Target, antibiotic biosynthesis monooxygenase from a Rhodospirillaceae bacterium: MQAAIATLTAKEGAVDDLLAVGQEMAAAVNANEPGCLSYEVFKGEEANTIVFVERYENEAATEAHRNSDHFKTIGARMGPFMAARPAVLRLSDE

Starting minibinder: GIKISEEEYEEVKGKIDFFMVIVEDMDEVSAETIREAIEEYFKDNPAAAYIFKKLAEIAENSPNGTISVDELYDEAERLAKELLQ

The two are predicted to dock like this:
């Protein structure tokens, strides 16, 4: 099993817009990725942040997420709302 | 060469930050991955395309054909600032 915790920082005033795109991503992942065990987005404790909590069955499932059409199209819509590079914690039980 | 306004710089920075979403779960990024991203995401933005072409060249010229994720980000930011008027 692989997991990721990804923290994205929004531009001032854009956190709700970024969260909305993240929620669209979560809906698409949960509908279309059978190898994704869970995919959730939250507002973070830090100002202007959102946090993705993601779990995948294996490496192939993680790669399928990254290569999916919905990741590419919805994900590209996040850039305009972002203030900084994401912070990503990668986790594995293997 | 290419010179960009502050508004164009902010757009390019957004594209860099999004690319980091794609690759931040990796340790290193191959030249092939960078070139694919140019075609998928950056070809309609000349400054972003220029920056990522330079990054692909750095990766290709390294001993293992890759660039570390941290070095990629640092160099992308440096190149973007260099283009700023």
């Amino acid at each position: 099993m692989q997991a990721a915790i990804a923290t994205l920082t929004a531009k001032e005033g854009a956190v709700d817009d970024l969260l909305a795109v993240g929620q669209e991503m979560a809906a698409a992942v949960n509908a279309n990725e059978p190898g994704c065990l869970s995919y959730e987005v939250f507002k973070g404790e830090e100002a202007n942040t959102i946090v993705f909590v993601e779990r995948y069955e294996n490496e192939a499932a993680t790669e399928a997420h990254r290569n999916s059409d919905h990741f590419k199209t919805i994900g590209a819509r996040m850039g305009p709302f972002m203030a900084a590079r994401p912070a990503v914690l990668r986790l594995s039980d293997e | 060469g290419i010179k960009i306004s502050e508004e164009e710089y902010e757009e390019v920075k957004g594209k860099i930050d999004f690319f980091m979403v794609i690759v931040e779960d990796m340790d290193e990024v191959s030249a092939e991955t960078i070139r694919e991203a140019i075609e998928e995401y950056f070809k309609d933005n000349p400054a972003a395309a220029y920056i990522f072409k330079k990054l692909a060249e750095i990766a290709e010229n390294s001993p293992n054909g890759t660039i570390s994720v941290d070095e990629l980000y640092d160099e992308a930011e440096r190149l973007a600032k260099e283009l700023l008027q």

Every structure and binding outcome here was computed rather than measured.

## Step 1: positions 10, 18, 24 and 70

Under the binder mutations p.Glu10Ile, p.Phe18Met, p.Glu24Asn and p.Asp70Asn, interaction with the target was predicted to be strongly disfavoured. Binder Glu24 and Asp70 had formed salt bridges with target Arg85, and Phe18 had covered target Gly75 and Ala76. The variant could not be placed reliably, so its contacts offered no explanation. The starting sequence remained the working design.

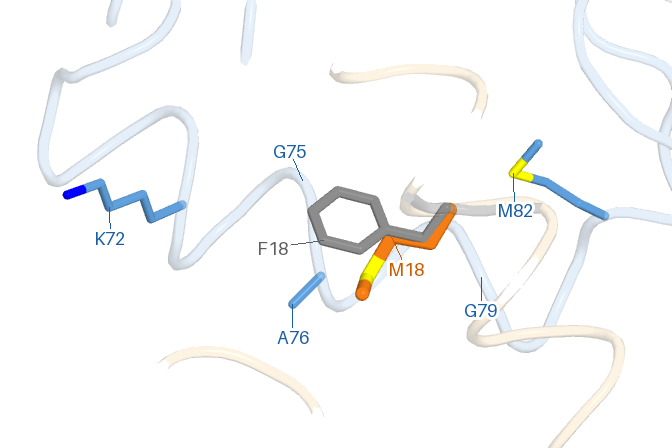
p.Phe18Met, overlaid on the earlier pose, with the old side chain gray, the new one orange, and target residues including Gly75 and Ala76 blue. Dashes in these pictures mark polar contacts in a single prediction; the text goes by what most predictions agree on, which may be fewer bonds.

## Step 2: position 21

With p.Val21Ala in place, predicted binding fell sharply. Val21, in the binder's first helix, had sat against target Phe71, Met82 and Pro86. Alanine kept only Pro86 of these, and its neighbours lost packing too. New polar contacts with target Arg66 and Arg90 apparently could not compensate for an underfilled hydrophobic patch. Valine stayed.

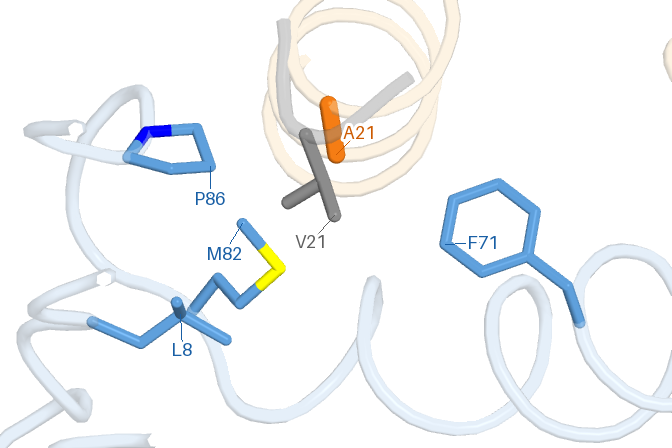
p.Val21Ala beside target Phe71, Met82 and Pro86.

## Step 3: positions 17, 18, 21 and 25

In the variant with p.Asp17Asn, p.Phe18His, p.Val21Thr and p.Asp25Phe, modelled binding was about as strong as in the working design. Binder Asn17 and His18 added hydrogen bonds to the target backbone at Met82 and Ala76, respectively. However, Thr21 lost target Phe71, and Phe25 replaced a salt bridge to target Arg66 with packing. Gains and losses may have cancelled, and nothing was kept.

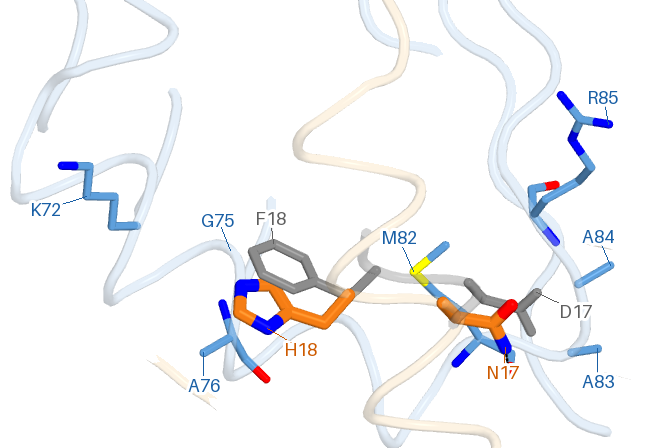
p.Asp17Asn and p.Phe18His near target Ala76, Met82 and Arg85.

## Step 4: positions 18, 24, 25 and 84

With p.Phe18Gly, p.Glu24Gln, p.Asp25Met and p.Leu84His, affinity was estimated to be far higher than that of the working design. Binder Gly18 only grazed the target helix where the ring had rested, while Val21 gained target Gly75 and Met78. Removing bulk may have let the helices settle together.

In the binder's loop, Gln24 gave up the salt bridge to target Arg85 and gained Phe71, and Met25 exchanged the bridge to target Arg66 for packing against Thr62. Binder position 84 made no lasting contact before or after. No single mutation could be credited, and all four entered the working design.

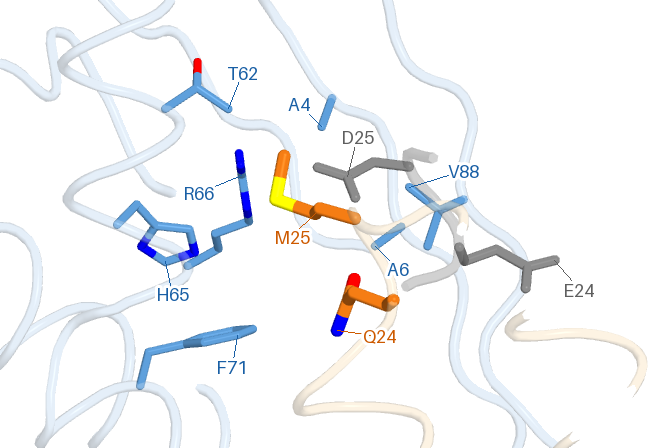
p.Asp25Met and p.Glu24Gln among target Thr62, Arg66, Phe71 and Val88.

## Step 5: positions 17, 20, 41 and 70

In the computation, p.Asp17Glu, p.Met20Tyr, p.Tyr41Phe and p.Asp70Glu appeared to compromise binding severely. Phe41, in the binder's second helix, kept target Ala76 but lost Lys72 and Thr73, and Glu70 did not maintain the salt bridge to target Arg85. Binder Val21 and Gln24 also lost target Met78 and Phe71, respectively. These losses may have added up, and the set was dropped.

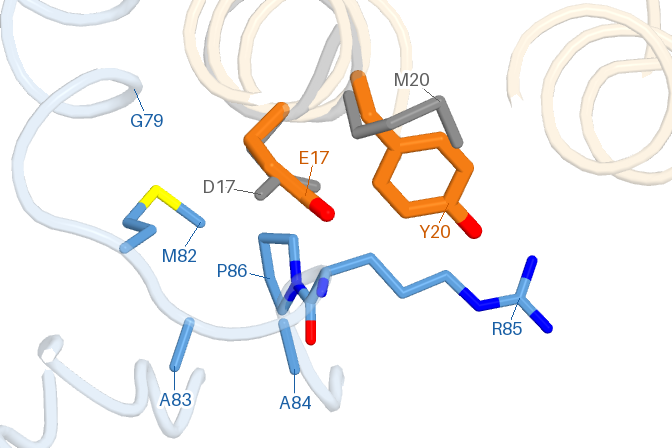
p.Asp17Glu and p.Met20Tyr along target Met82, Ala84, Arg85 and Pro86.

## Step 6: position 17

Placed in the working design, p.Asp17Trp seemed inconsequential for predicted binding. Aspartate had touched Met82 and Ala84 in a target loop, and tryptophan extended this to Ala83 and Arg85. Covering more of the loop was apparently not enough, and the mutation was not kept.

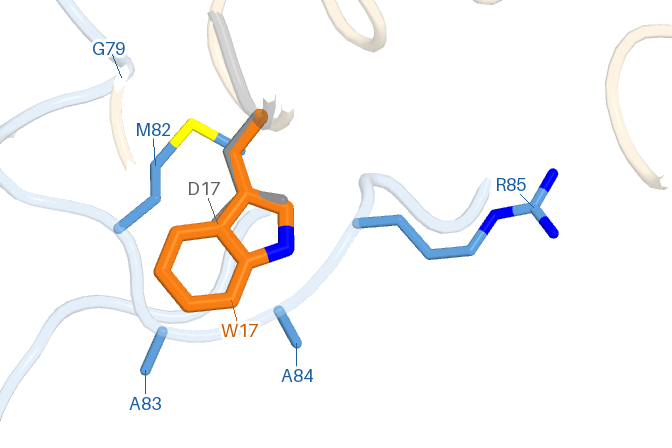
p.Asp17Trp against the target loop from Met82 to Arg85.

## Step 7: positions 17, 21, 22 and 25

Under p.Asp17His, p.Val21Leu, p.Ile22Leu and p.Met25Gln, the interaction was predicted to be essentially unaffected. Binder His17 hydrogen-bonded to the backbone of target Met82, Leu21 reached target Leu8 and Phe71, and Gln25 traded target Thr62 for a hydrogen bond to Glu54. Binder Gln24 and Tyr41 lost packing, possibly offsetting the gains. The working design stood.

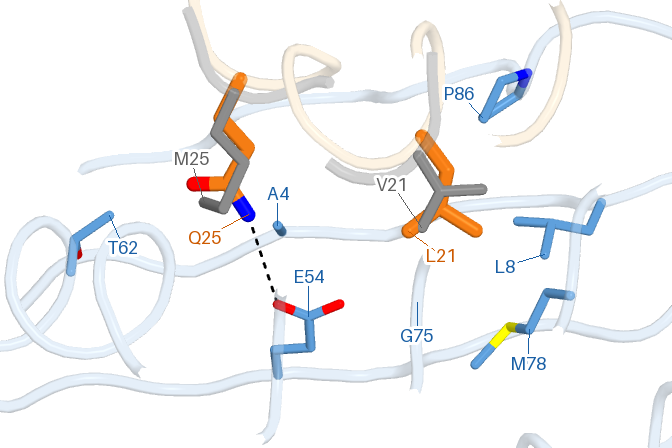
p.Val21Leu and p.Met25Gln near target Leu8, Glu54, Thr62 and Met78.

## Step 8: position 17

With p.Asp17His alone in place, predicted binding rose. Histidine kept target Met82 and Ala84, added Gly79 and Ala83, and hydrogen-bonded to the Met82 backbone. Binder Val21 also regained target Phe71. A compact ring that can donate a hydrogen bond plausibly suited this loop, and the accompanying mutations in step 7 may have masked that benefit. His17 joined the working design.

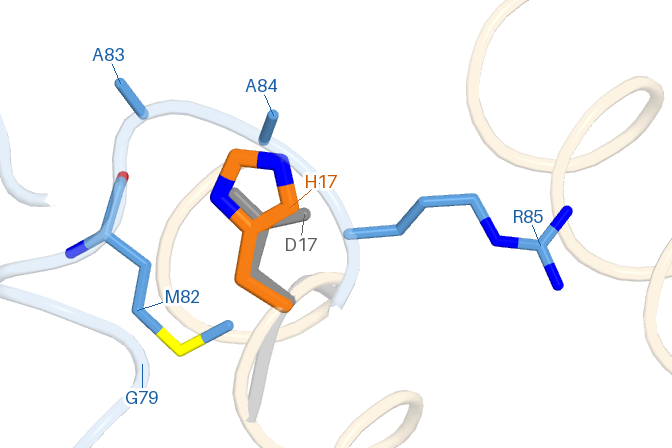
p.Asp17His beside target Gly79, Met82, Ala83 and Ala84.

## Step 9: position 24

In the p.Gln24Leu variant, modelled binding was about as strong as in the working design. Leucine still lay against target Pro86 and Val88, but both it and binder Val21 were out of contact with target Phe71. Extra hydrophobicity brought no evident advantage, so glutamine stayed.

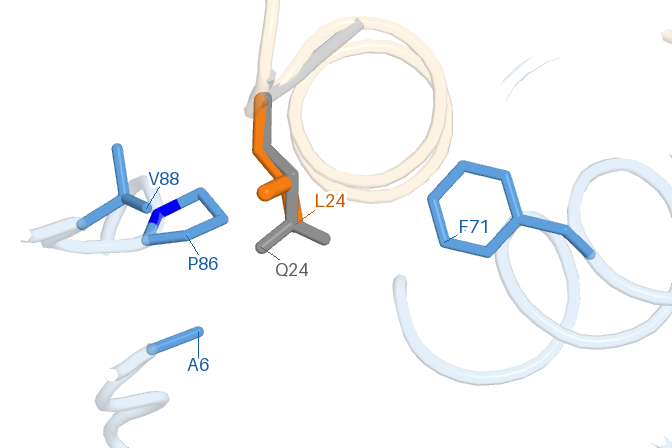
p.Gln24Leu near target Phe71, Pro86 and Val88.

## Step 10: position 22

The p.Ile22Leu variant's affinity was estimated to be close to that of the working design. Isoleucine had met target Lys72 and Ala76, whereas leucine met Phe71, Lys72 and Gly75. Binder Gln24 lost target Phe71, suggesting that the different branching merely redistributed packing. Isoleucine was retained.

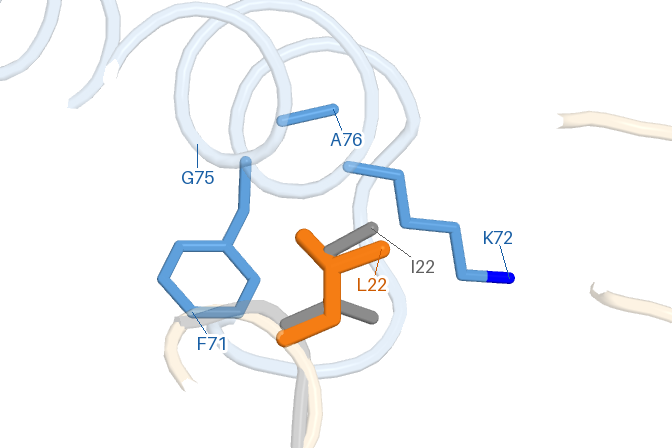
p.Ile22Leu facing target Phe71, Lys72, Gly75 and Ala76.

## Step 11: position 14

According to the prediction, p.Gly14Phe appeared to compromise binding. Glycine, in the binder's first helix, had only brushed target Gly79 and Pro80, and phenylalanine rested against both. No contact was lost, so the contacts did not explain the decline. Glycine stayed.

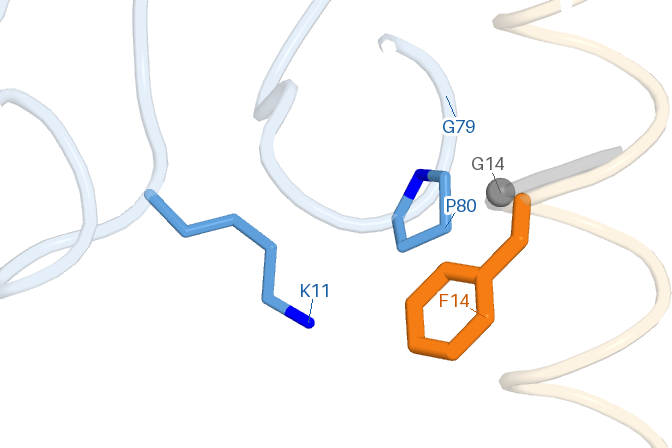
p.Gly14Phe near target Lys11, Gly79 and Pro80.

## Step 12: positions 22, 24, 26 and 70

Together, p.Ile22Leu, p.Gln24Val, p.Met26Leu and p.Asp70Ser seemed inconsequential for computed binding. Contact with target Phe71 again passed from binder position 24 to 22, and Leu26 settled against target Arg66. Binder Ser70 held target Arg85 by a hydrogen bond, which suggested that the salt bridge was replaceable in this setting. None was carried forward.

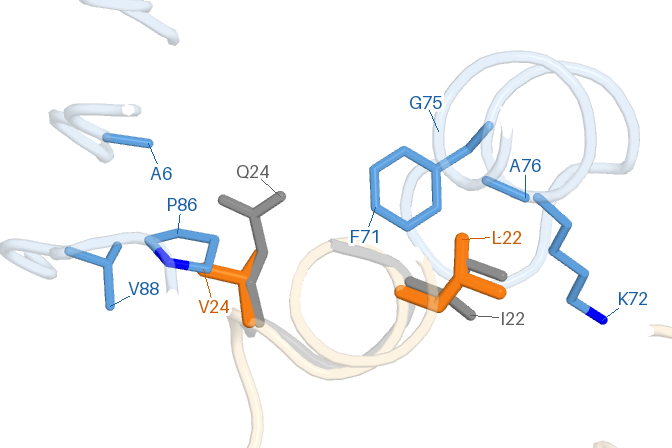
p.Ile22Leu and p.Gln24Val among target Phe71, Lys72, Pro86 and Val88.

## Step 13: position 20

Under p.Met20Gln, the interaction was predicted to be largely unaffected. Glutamine kept target Arg85 and added Pro86, while binder Asp74 and Glu77 formed salt bridges with that arginine. Binder Val21, Gln24 and Tyr41 each lost some packing, perhaps balancing the new charge pairs. Methionine remained.

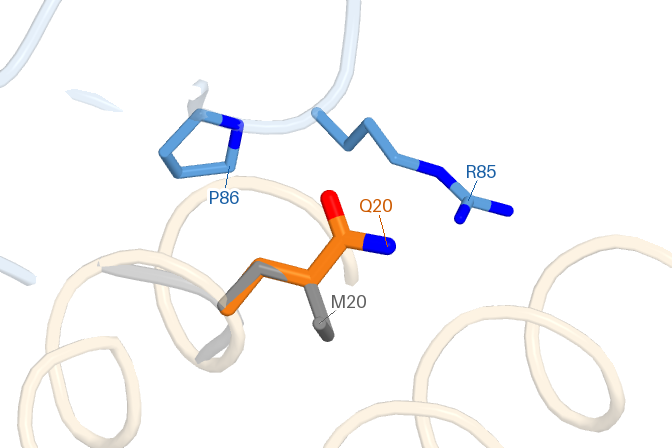
p.Met20Gln beside target Arg85 and Pro86.

## Step 14: position 24

With p.Gln24Asn in place, predicted binding stayed level. The shorter amide retained target Pro86 and Val88 but no longer reached Phe71. As with leucine, that contact looked dispensable at this position. The working design was unchanged.

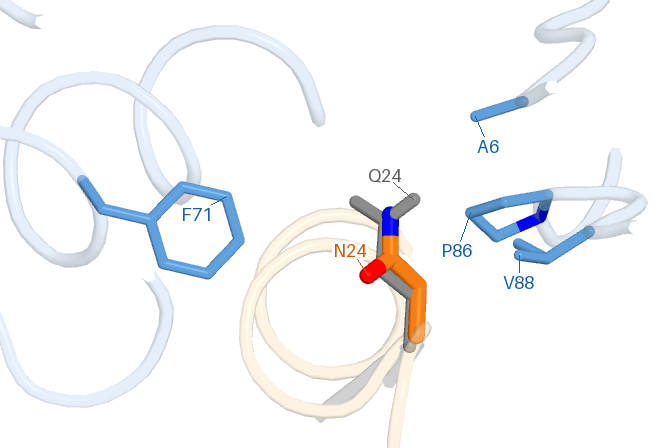
p.Gln24Asn near target Phe71, Pro86 and Val88.

## Step 15: positions 10, 14, 26 and 70

In the variant with p.Glu10Asp, p.Gly14Glu, p.Met26Tyr and p.Asp70Glu, modelled binding roughly matched that of the working design. The salt bridge to target Lys11 moved from binder position 10 to Glu14, which also touched target Gly79 and Pro80, so a side chain could evidently fit there. Binder Tyr26 engaged target Arg66 and Asn67, while Glu70 lost the bridge to target Arg85. The exchanges may have evened out, and none was adopted.

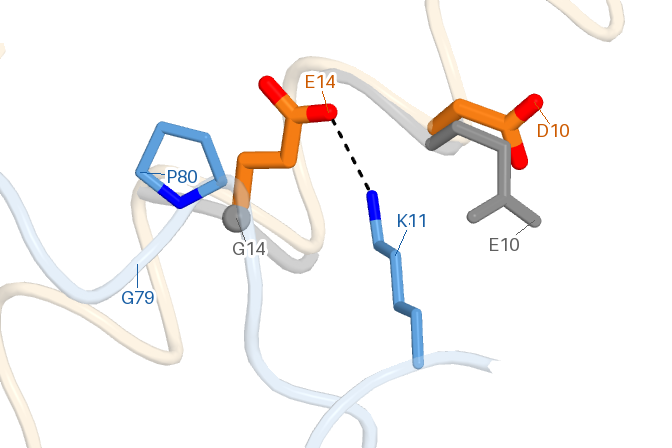
p.Gly14Glu and p.Glu10Asp near target Lys11, Gly79 and Pro80.

## Step 16: position 17

The p.His17Tyr variant's affinity was estimated to be near that of the working design. Tyrosine exchanged target Gly79 for Arg85 and moved the backbone hydrogen bond from Met82 to Ala83. Another polar ring could apparently do a similar job on this loop. Histidine stayed.

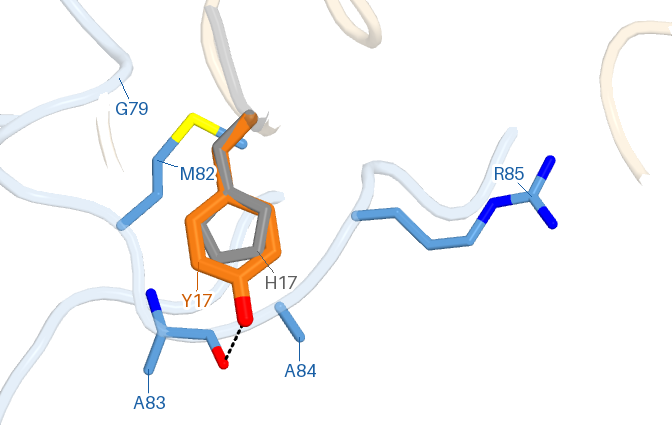
p.His17Tyr along the target loop from Met82 to Arg85.

## Step 17: position 10

In the computation, p.Glu10Asp appeared to be neutral. The shorter acid lost the salt bridge to target Lys11, implying that this pair contributed little, as is common for charges exposed to water. Glutamate was retained.

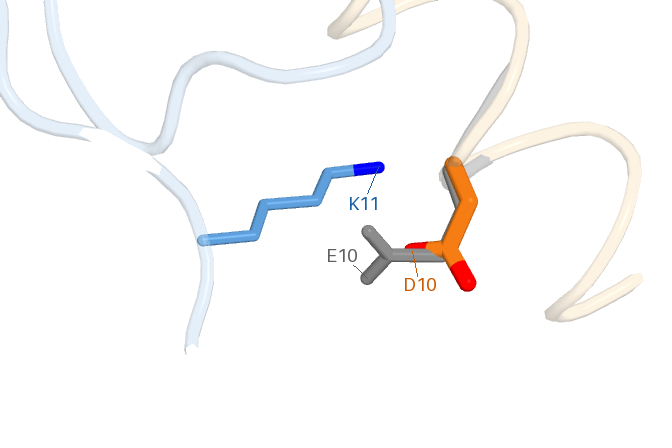
p.Glu10Asp opposite target Lys11.

## Step 18: position 41

Introduced into the working design, p.Tyr41Asp seemed to matter little for predicted binding. Tyrosine had leaned on target Lys72 and Ala76, whereas aspartate only skimmed Ala76, and binder Gln24 lost target Phe71. The ring's packing thus looked secondary. The mutation was not kept.

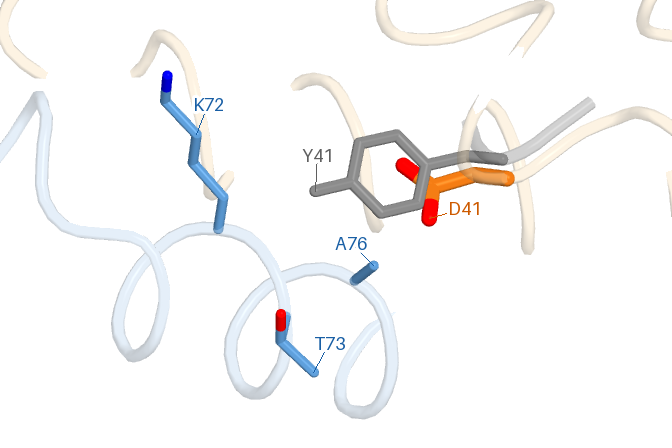
p.Tyr41Asp near target Lys72, Thr73 and Ala76.

## The final design

The best design overall came from step 8 and carried p.Asp17His, p.Phe18Gly, p.Glu24Gln, p.Asp25Met and p.Leu84His. It was predicted to bind far better than the start, with a confidently modelled interface.

Final sequence: GIKISEEEYEEVKGKIHGFMVIVQMMDEVSAETIREAIEEYFKDNPAAAYIFKKLAEIAENSPNGTISVDELYDEAERLAKELHQ

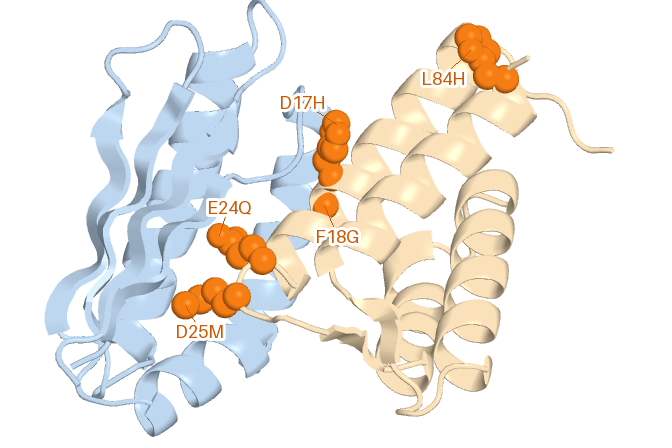
The final complex, with the target pale blue, the binder pale orange, and side chains that differ from the start as orange spheres.

## What this target wants

The predictions favoured a binder whose first helix placed Val21 in the patch formed by target Phe71, Gly75, Met78 and Met82. That position seemed to need at least valine's bulk, with threonine and leucine tolerated in combinations. At binder position 17, they favoured a polar ring, histidine or tyrosine, that lay along the target loop and hydrogen-bonded to its backbone.

Binder Gly18, Gln24 and Met25 belonged to the set with the largest predicted gain, which suggested a preference for little bulk opposite target Gly75 and Ala76 and for uncharged packing near target Thr62 and Val88. Their separate shares remained unresolved. Position 24 accepted several uncharged side chains, all touching target Pro86 and Val88.

Around this core, binder Met20, Asp70 and Tyr73 met target Arg85, while Asp27 and the Met25 backbone held target Arg90. Binder positions 10, 20, 22 and 41 tolerated the single substitutions tried. The predictions argued against alanine at 21, phenylalanine at 14 and the combinations of steps 1 and 5, and gave no reason to expect that more contacts or salt bridges alone would improve binding.